User: The target is the DUF1311 domain-containing protein from Saprospirales bacterium.

Target sequence: MKKILTVLFIFTSISLTNQSCLIDPVKQKCDGWEANDYFEETIEALQLRAQEFLTNPNKTTCLAYKNAYLDYLDELREWKVCYDYHGLGDVYETHLEATEQTINNLDCDQF

Starting binder sequence: QQQQQQQQIKQFIKLLEYLEDQQKLYRRLYKKFKKKKKKKKPLKSLEQLLKKIIKIIEQVIQKLKQKIKEMEQ

Predicted starting complex, target first:
């Protein structure tokens, strides 16, 4: 029994290593991808900074709102591979363009 | 004071136009995504994310419109 368990553990470890070499890392990252969960913190920060900006519009609150979008952009870029994996490359490009334009066209120096 | 308030109103109107343009871009993104048939759980989660950011932009737009209206009266 101990020898059988030892052989099974070794065989299982070899199989996992071989499966890791054969398993597409993109599939492993993206099959269970729930985008809402991974963006939740950055979206909550964005909502908070948006509310602060409109309550007290000034350069400091504008920049905080812009920085929340920059954090969202970083998260979006991290997950590009999963958009591509799910056949959503056109959705990614439009999402990226919308987020980049939101950031680049926000002029906080007017405050 | 009157001139400073009028300048601030102009700045808020410009911001509103910017936000309405960004809302249009995110709504176009959402519409493109909704055309995908039969969504797995990960894709449904992405739809929920897009709804959240559109809602954030809409809330900002509505609050800004109200603020401009108050400042113009």
């Amino acid at each position: 029994m101990k020898k059988i368990l030892t052989v099974l553990f070794i065989f299982t470890s070899i199989s996992l290593t071989n499966q890791s070499c054969l398993i597409d890392p993109v599939k492993q990252k993206c099959d269970g991808w729930e985008a809402n969960d991974y963006f939740e913190e950055t979206i909550e920060a964005l909502q908070l900074r948006a509310q602060e900006f409109l309550t007290n519009p000034n350069k400091t609150t504008c920049l905080a709102y812009k920085n929340a979008y920059l954090d969202y952009l970083d998260e979006l870029r991290e997950w590009k591979v999963c958009y591509d994996y799910h056949g959503l490359g056109d959705v990614y490009e439009t999402h990226l363009e919308a987020t980049e334009q939101t950031i680049n066209n926000l002029d906080c120096d007017q405050f | 004071q009157q001139q400073q308030q009028q300048q601030q109103i102009k700045q808020f109107i410009k911001l509103l136009e910017y936000l309405e343009d960004q809302q249009k871009l995110y709504r176009r993104l959402y519409k493109k995504f909704k055309k995908k048939k039969k969504k797995k759980k990960p894709l449904k989660s992405l739809e929920q994310l897009l709804k959240k950011i559109i809602k954030i932009i809409e809330q900002v737009i509505q609050k800004l419109k109200q603020k401009i209206k108050e400042m113009e009266q």

Expert: All structures and binding effects here are computed, and only experiments could confirm them.

User: How does L50R in the binder change predicted binding?

Expert: It greatly boosts predicted binding. The starting binder has no reliable placement, whereas this candidate docks. R50, in the second helix, only grazes target H95, too little to explain the gain. This becomes the template, the best design so far and the base for further mutations.

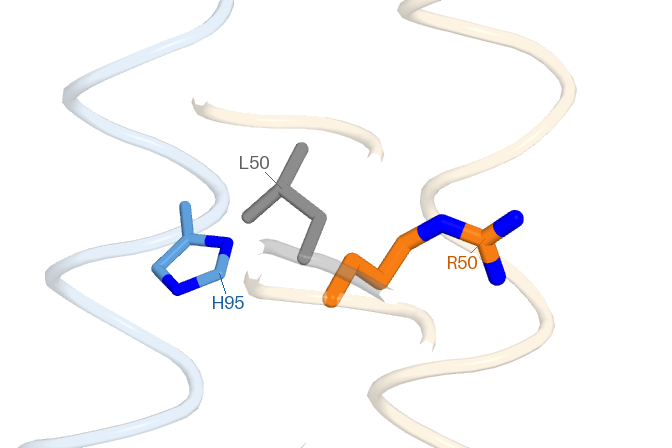
L50R beside target H95, with the old side chain gray, the new one orange and target residues blue. Here and below, any dashes link polar atoms that lie close in one sampled model; the discussion ignores those that don't recur across predictions.

User: Is Y26R + I56F tolerated without loss of predicted affinity?

Expert: No, much of the predicted affinity is lost, so the template stays. Y26, in the first helix, rests on target A98 and hydrogen-bonds to T99, while I56 lies against target L46 and Q47. With the added charge and bulk, no dependable pose emerges, and either mutation could be responsible.

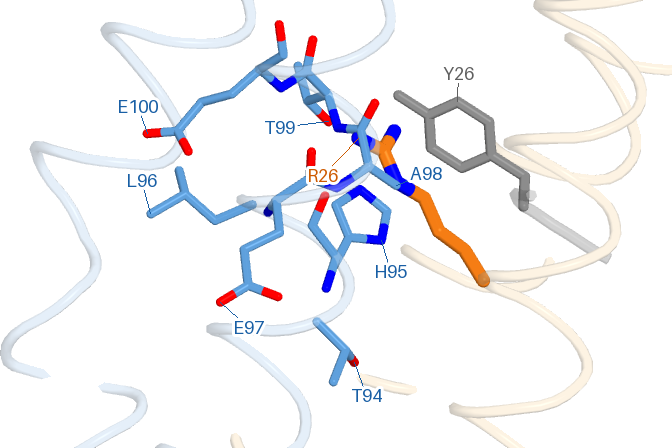
Y26R laid onto the template's pose, with target residues T94 through E100.

User: How does modelled binding shift, if at all, with F12L + L46M?

Expert: It shifts far downward in the model, and the template is kept. F12 leans on target P57, and L46 nestles among target Y83, V91, Y92 and H95. The candidate fails to dock convincingly. Both replacements are hydrophobic, which suggests that shape matters at one or both sites.

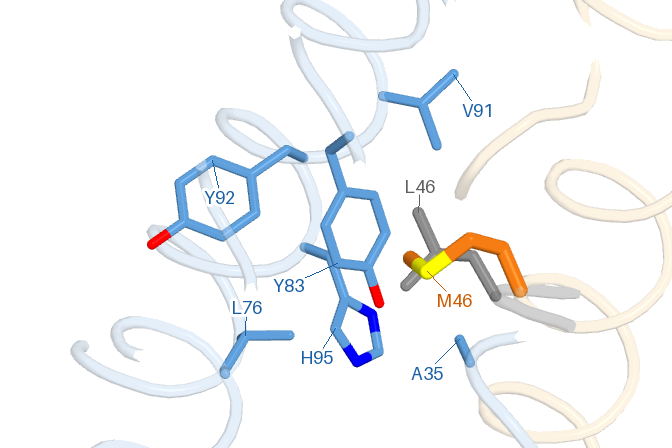
L46M among target A35, L76, Y83, V91, Y92 and H95.

User: Does R28K give better predicted affinity than the template has?

Expert: No, predicted affinity is poorer, so R28 stays. Neither side chain holds a lasting contact with the target from this first-helix position. Binder K40 loses touch with target L88, but the contacts don't reveal why.

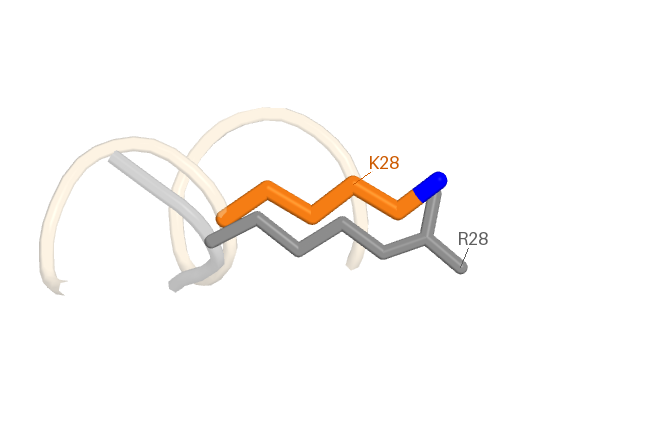
R28K, with no target residue near enough to draw.

User: Would Q11K + L43F strengthen the binder's modelled grip?

Expert: Yes, the modelled grip strengthens, making this the new template. K11 keeps the hydrogen bond from Q11 to the backbone of target Q110 and also lies against that residue. The larger F43 extends a contact with target L88 to include V91. Binder L29, Y30 and F33 gain contacts with target A98, H95 and D90, respectively. Fuller packing may explain the gain, though the credit can't be divided.

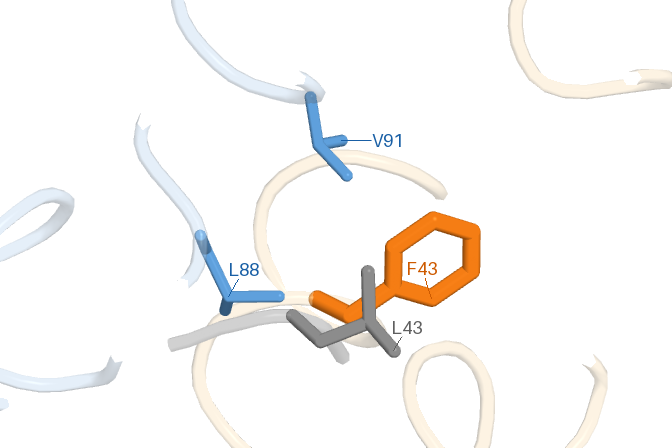
L43F beside target L88 and V91.

User: Is Y26F + V60S predicted to raise affinity?

Expert: Yes, predicted affinity improves, and both mutations join the template. F26 stays against target A98 while giving up the hydrogen bonds to T99, so the hydroxyl appears dispensable. The small, polar S60 keeps target L54 but loses A50. These lost contacts don't explain the improvement.

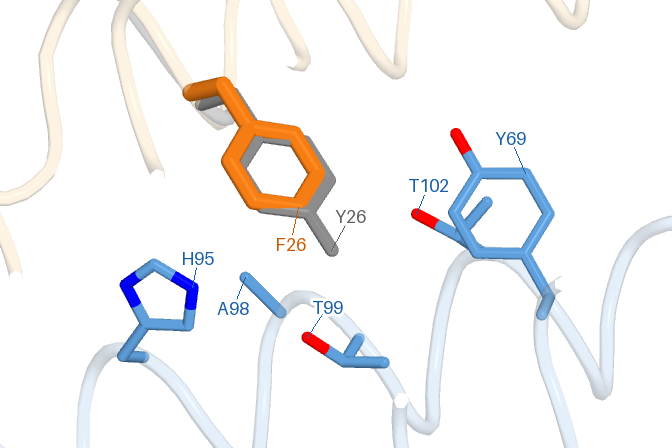
Y26F with target Y69, H95, A98, T99 and T102.

User: What does R50L + I56D do to predicted binding?

Expert: It boosts predicted binding, and the template takes both. The restored L50 skims target H95 as arginine does, so arginine isn't needed in this background. D56 gives up target L46 but adds a hydrogen bond to Q47, whose amide suits a carboxylate partner. Binder Y18 gains target Y65, and binder Q22 trades its hydrogen bond to T102 for bonds to Y65 and Y69. Binder Y30 loses V91 and H95, so the helices may be settling differently.

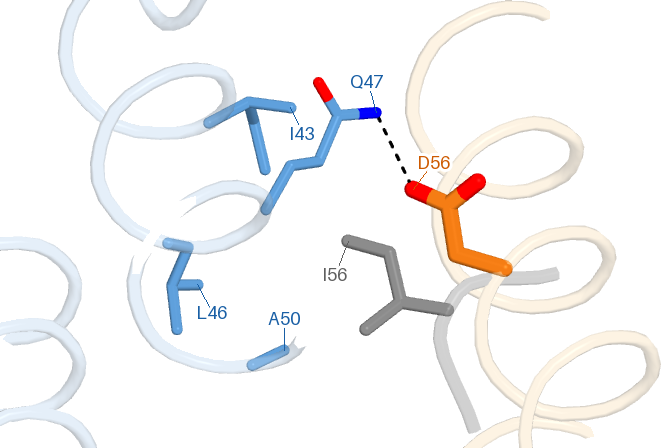
I56D near target I43, L46, Q47 and A50.

User: Does predicted affinity hold up with Y18K?

Expert: No, predicted affinity falls sharply, so Y18 stays. This first-helix tyrosine sits against target Y65, T102, N105 and L106 and hydrogen-bonds to the T102 backbone. With lysine, the binder has no trustworthy pose, probably because a slender, charged chain can't replace that broad ring.

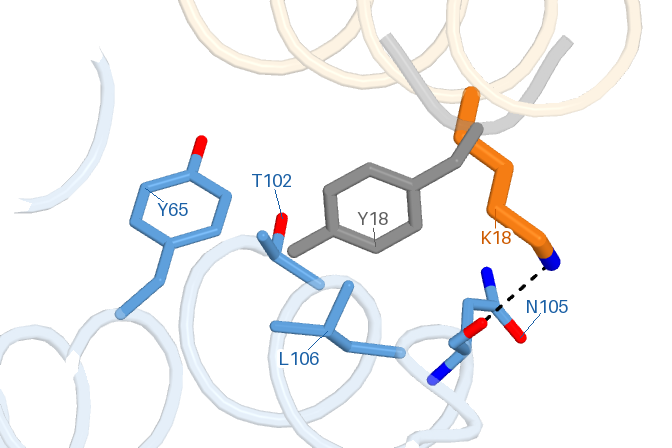
Y18K among target Y65, T102, N105 and L106.

User: Which way, if any, does F26I + L50A move modelled binding?

Expert: It moves steeply downward in the model, and the candidate is dropped. I26 loses the contact F26 has with target A98, and A50 loses the light touch on H95. Binder K32, K36 and S45 also lose contacts. The shorter side chains may leave gaps between the proteins.

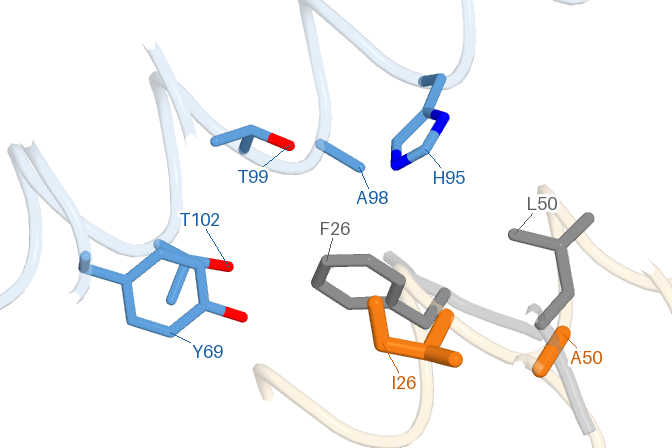
F26I + L50A with target Y69, H95, A98, T99 and T102.

User: Does S60N + K63M beat the template on predicted affinity?

Expert: No, predicted affinity is about equal, so the template stands. Both second-helix positions keep target L54, while N60 adds a hydrogen bond to Q47 and M63 reaches T55. Losses elsewhere may offset this: binder K11 and K14 slip off target F111, and binder Q22 loses its bond to Y65.

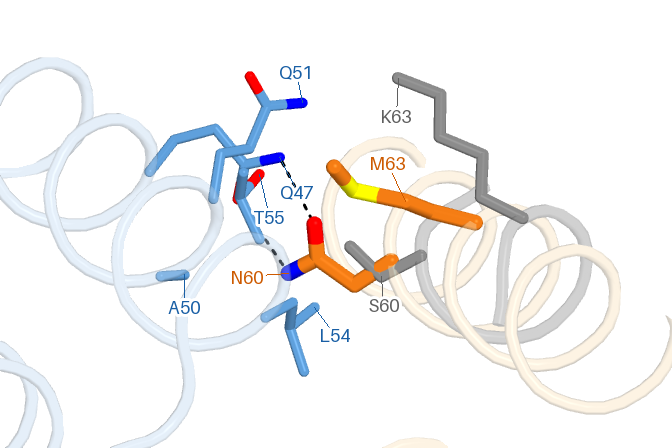
S60N + K63M with target Q47, A50, Q51, L54 and T55.

User: Would L15I + S45K tighten the predicted grip?

Expert: No, the predicted grip weakens, and neither is kept. I15 retains target F53 and F111 but exchanges L54 for P57. S45 hydrogen-bonds to the backbone of target A35 and N36, whereas K45 instead forms salt bridges with E34 and D37. Binder K41 also loses E34. Matching charges may not repay the loss of a small side chain's close fit.

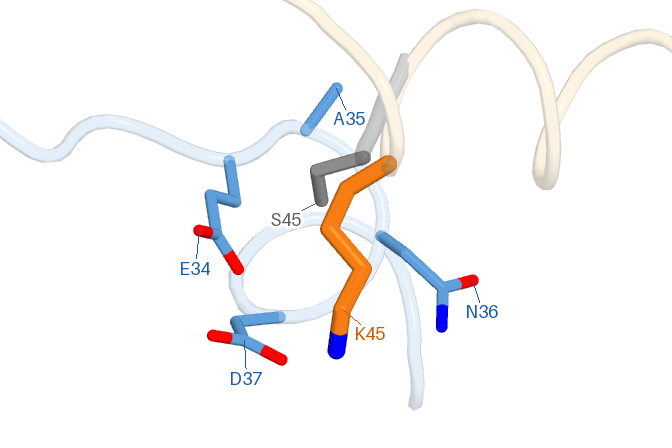
K45 in place of S45, beside target E34, A35, N36 and D37.

User: Is Q3P + D21Q an affinity gain in the model?

Expert: No, modelled affinity is essentially unchanged, as is the template. Position 3, near the binder's tip, has no steady partner either way. D21 has none either, and Q21 merely brushes target N105. Both seem peripheral to the interface.

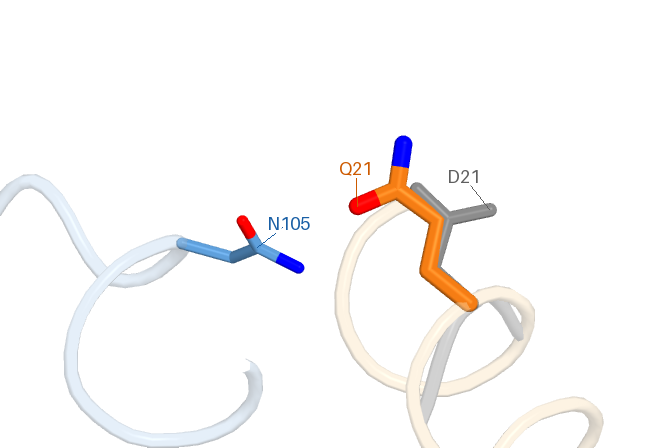
D21Q near target N105.

User: How does K32Y affect predicted binding?

Expert: It severely erodes predicted binding, so K32 remains. That first-helix lysine lies along target V91 and T94 and hydrogen-bonds to T94. Tyrosine leaves the binder without a credible placement, perhaps because a rigid ring can't follow the flexible chain's path.

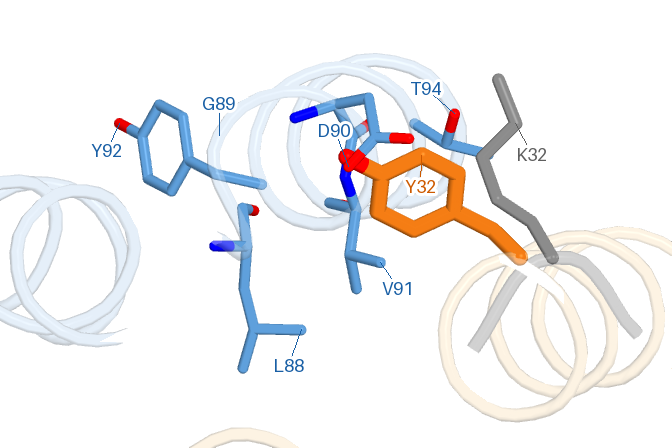
K32Y laid onto the template's pose, with target L88 through Y92 and T94.

User: Is R28K + S45K tolerated in the predictions?

Expert: No, predicted affinity is lost, and the template stays. K28 gains only faint contact with target T94 and E97. K45 again swaps the backbone hydrogen bonds for a salt bridge to target E34, while binder K38 and P42 lose H86. R28K alone is unfavorable in an earlier template, so S45K can't be singled out.

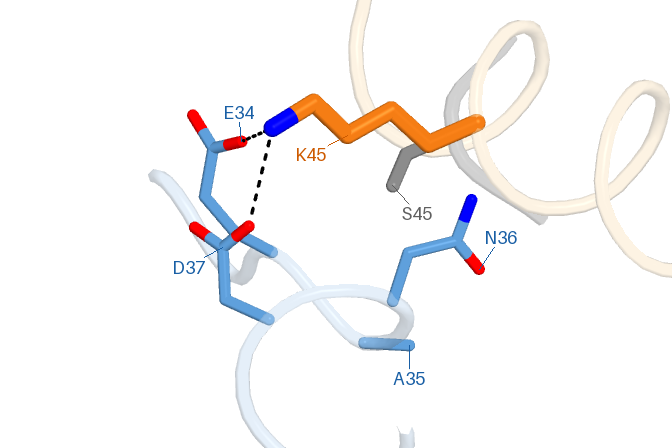
S45K with target E34, A35, N36 and D37.

User: Does modelled binding shift with Q22A?

Expert: It hardly shifts in the model, and the template keeps Q22. The glutamine hydrogen-bonds to target Y65 and Y69 and rests on T102, whereas alanine only skims T102. Those bonds apparently add little, perhaps because water can satisfy the same groups.

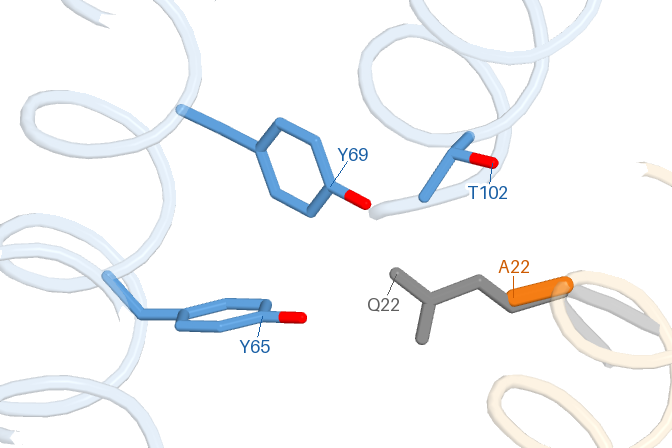
Q22A with target Y65, Y69 and T102.

User: Does L15I + P42K offer better predicted affinity than the template?

Expert: No, predicted affinity is much poorer, so both are left out. I15 again trades target L54 for P57. P42, at the start of the second helix, fits against target W33 and H86, while K42 keeps only a trace of the H86 contact. Proline's compact ring probably suits those aromatics better, though L15I may share the blame.

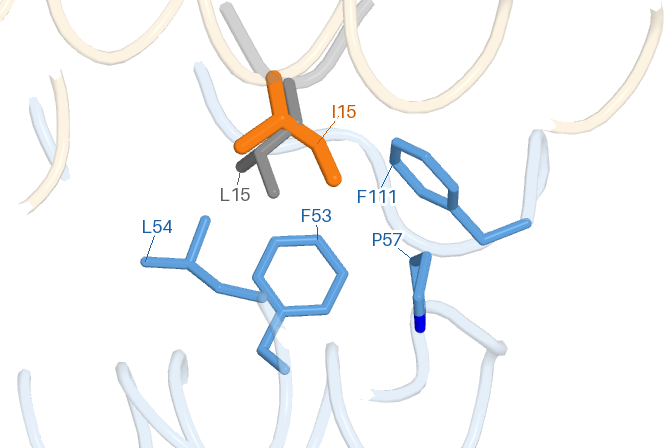
L15I among target F53, L54, P57 and F111.

User: Would F26R + K52E strengthen the modelled hold on the target?

Expert: No, the modelled hold weakens greatly, and the template is retained. R26 hydrogen-bonds to target Y69 and T102 but abandons A98. E52 loses the bond K52 makes to target N36, and its negative charge may be unwelcome near that acidic stretch. Binder L25, K32 and K36 lose packing too.

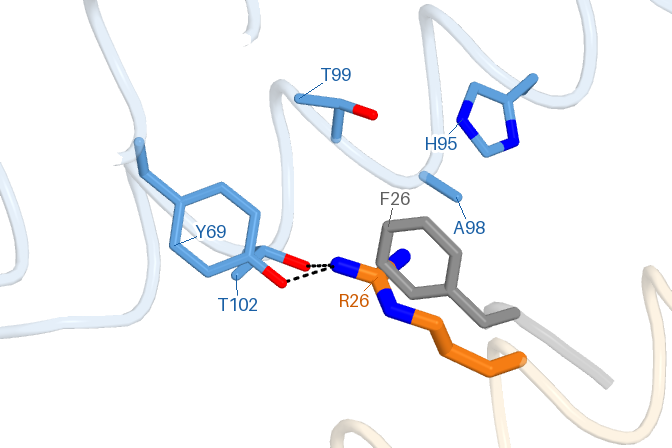
F26R with target Y69, H95, A98, T99 and T102.

User: Is F26L + L29M predicted to increase affinity?

Expert: No, it reduces predicted affinity and isn't adopted. L26 loses target A98, although M29 reaches it while keeping T94 and H95. Binder K32 loses its hold on V91 and T94. Every candidate without an aromatic ring at 26 fares worse, suggesting the ring matters, though each carries a second mutation.

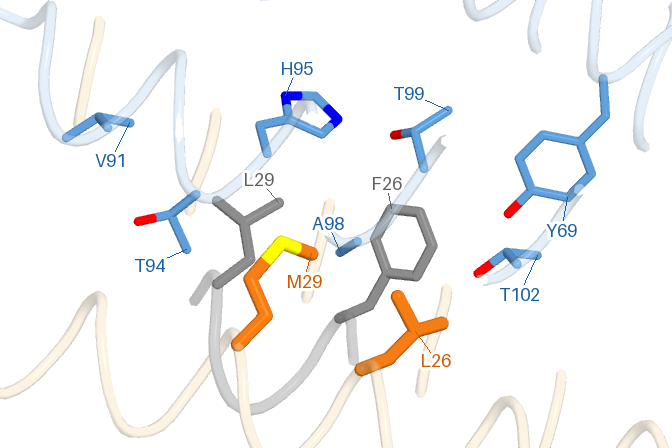
F26L + L29M with target Y69, V91, T94, H95, A98, T99 and T102.

User: How does Q8F + K38M change predicted binding?

Expert: It erodes predicted binding heavily, so the template stays. Q8 lightly touches target N56 and P57, while F8 finds no stable partner. K38, in the loop between the helices, hydrogen-bonds to the backbone of target H86. Methionine can't donate that bond and lies against L88 instead. Binder Q48 and K52 also lose contacts with N36, hinting at a wider disturbance.

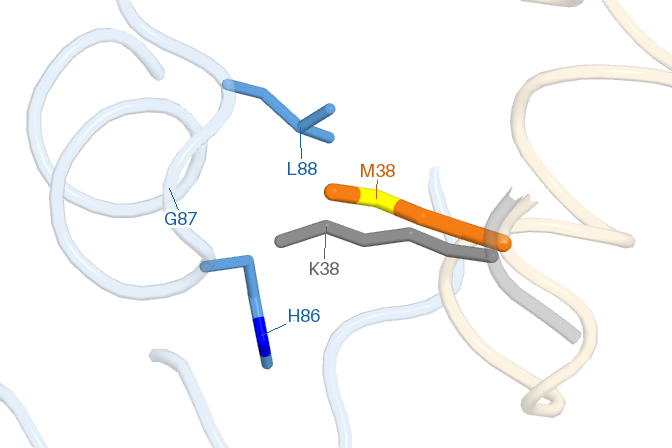
K38M with target H86, G87 and L88.

User: Which design is best overall?

Expert: The template reached with R50L + I56D, which is predicted to bind far better than the start. It carries Q11K, Y26F, L43F, I56D and V60S, with position 50 back to leucine.

Final sequence: QQQQQQQQIKKFIKLLEYLEDQQKLFRRLYKKFKKKKKKKKPFKSLEQLLKKIIKDIEQSIQKLKQKIKEMEQ

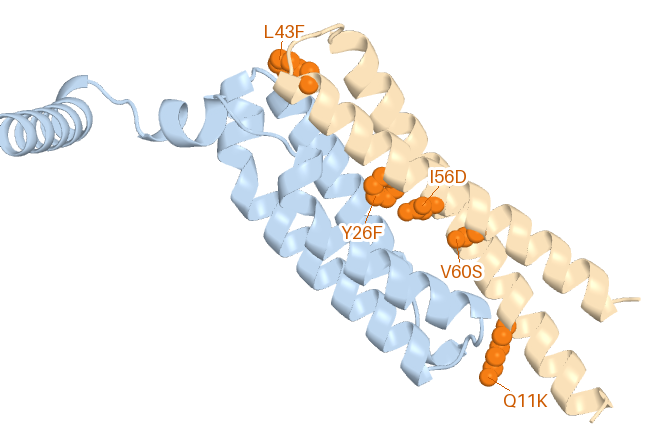
The final complex, with the target pale blue, the binder pale orange and side chains that differ from the start as orange spheres.

User: What does this target want from a binder?

Expert: The predictions favor two helices with closely fitted hydrophobic side chains and polar support. On the first, the clearest preferences are tyrosine at 18, against target Y65 and L106, and flexible lysine at 32, along V91 and T94. Less directly, they favor an aromatic ring at 26 over target A98 and leucine at 15 against F53, L54 and F111.

In the loop and second helix, evidence from paired mutations favors K38 and compact P42 at target H86, F43 at L88, and L46 at Y83. It also favors small S45 and positive K52 near target N36, and polar D56 facing Q47. Binder positions 3, 21, 22, 60 and 63 look more forgiving.

The predictions argue against Y18K, K32Y and R28K, and more tentatively against losing the ring at 26 or trading backbone hydrogen bonds at 45 for salt bridges. Extra hydrogen bonds alone don't reliably improve predicted binding.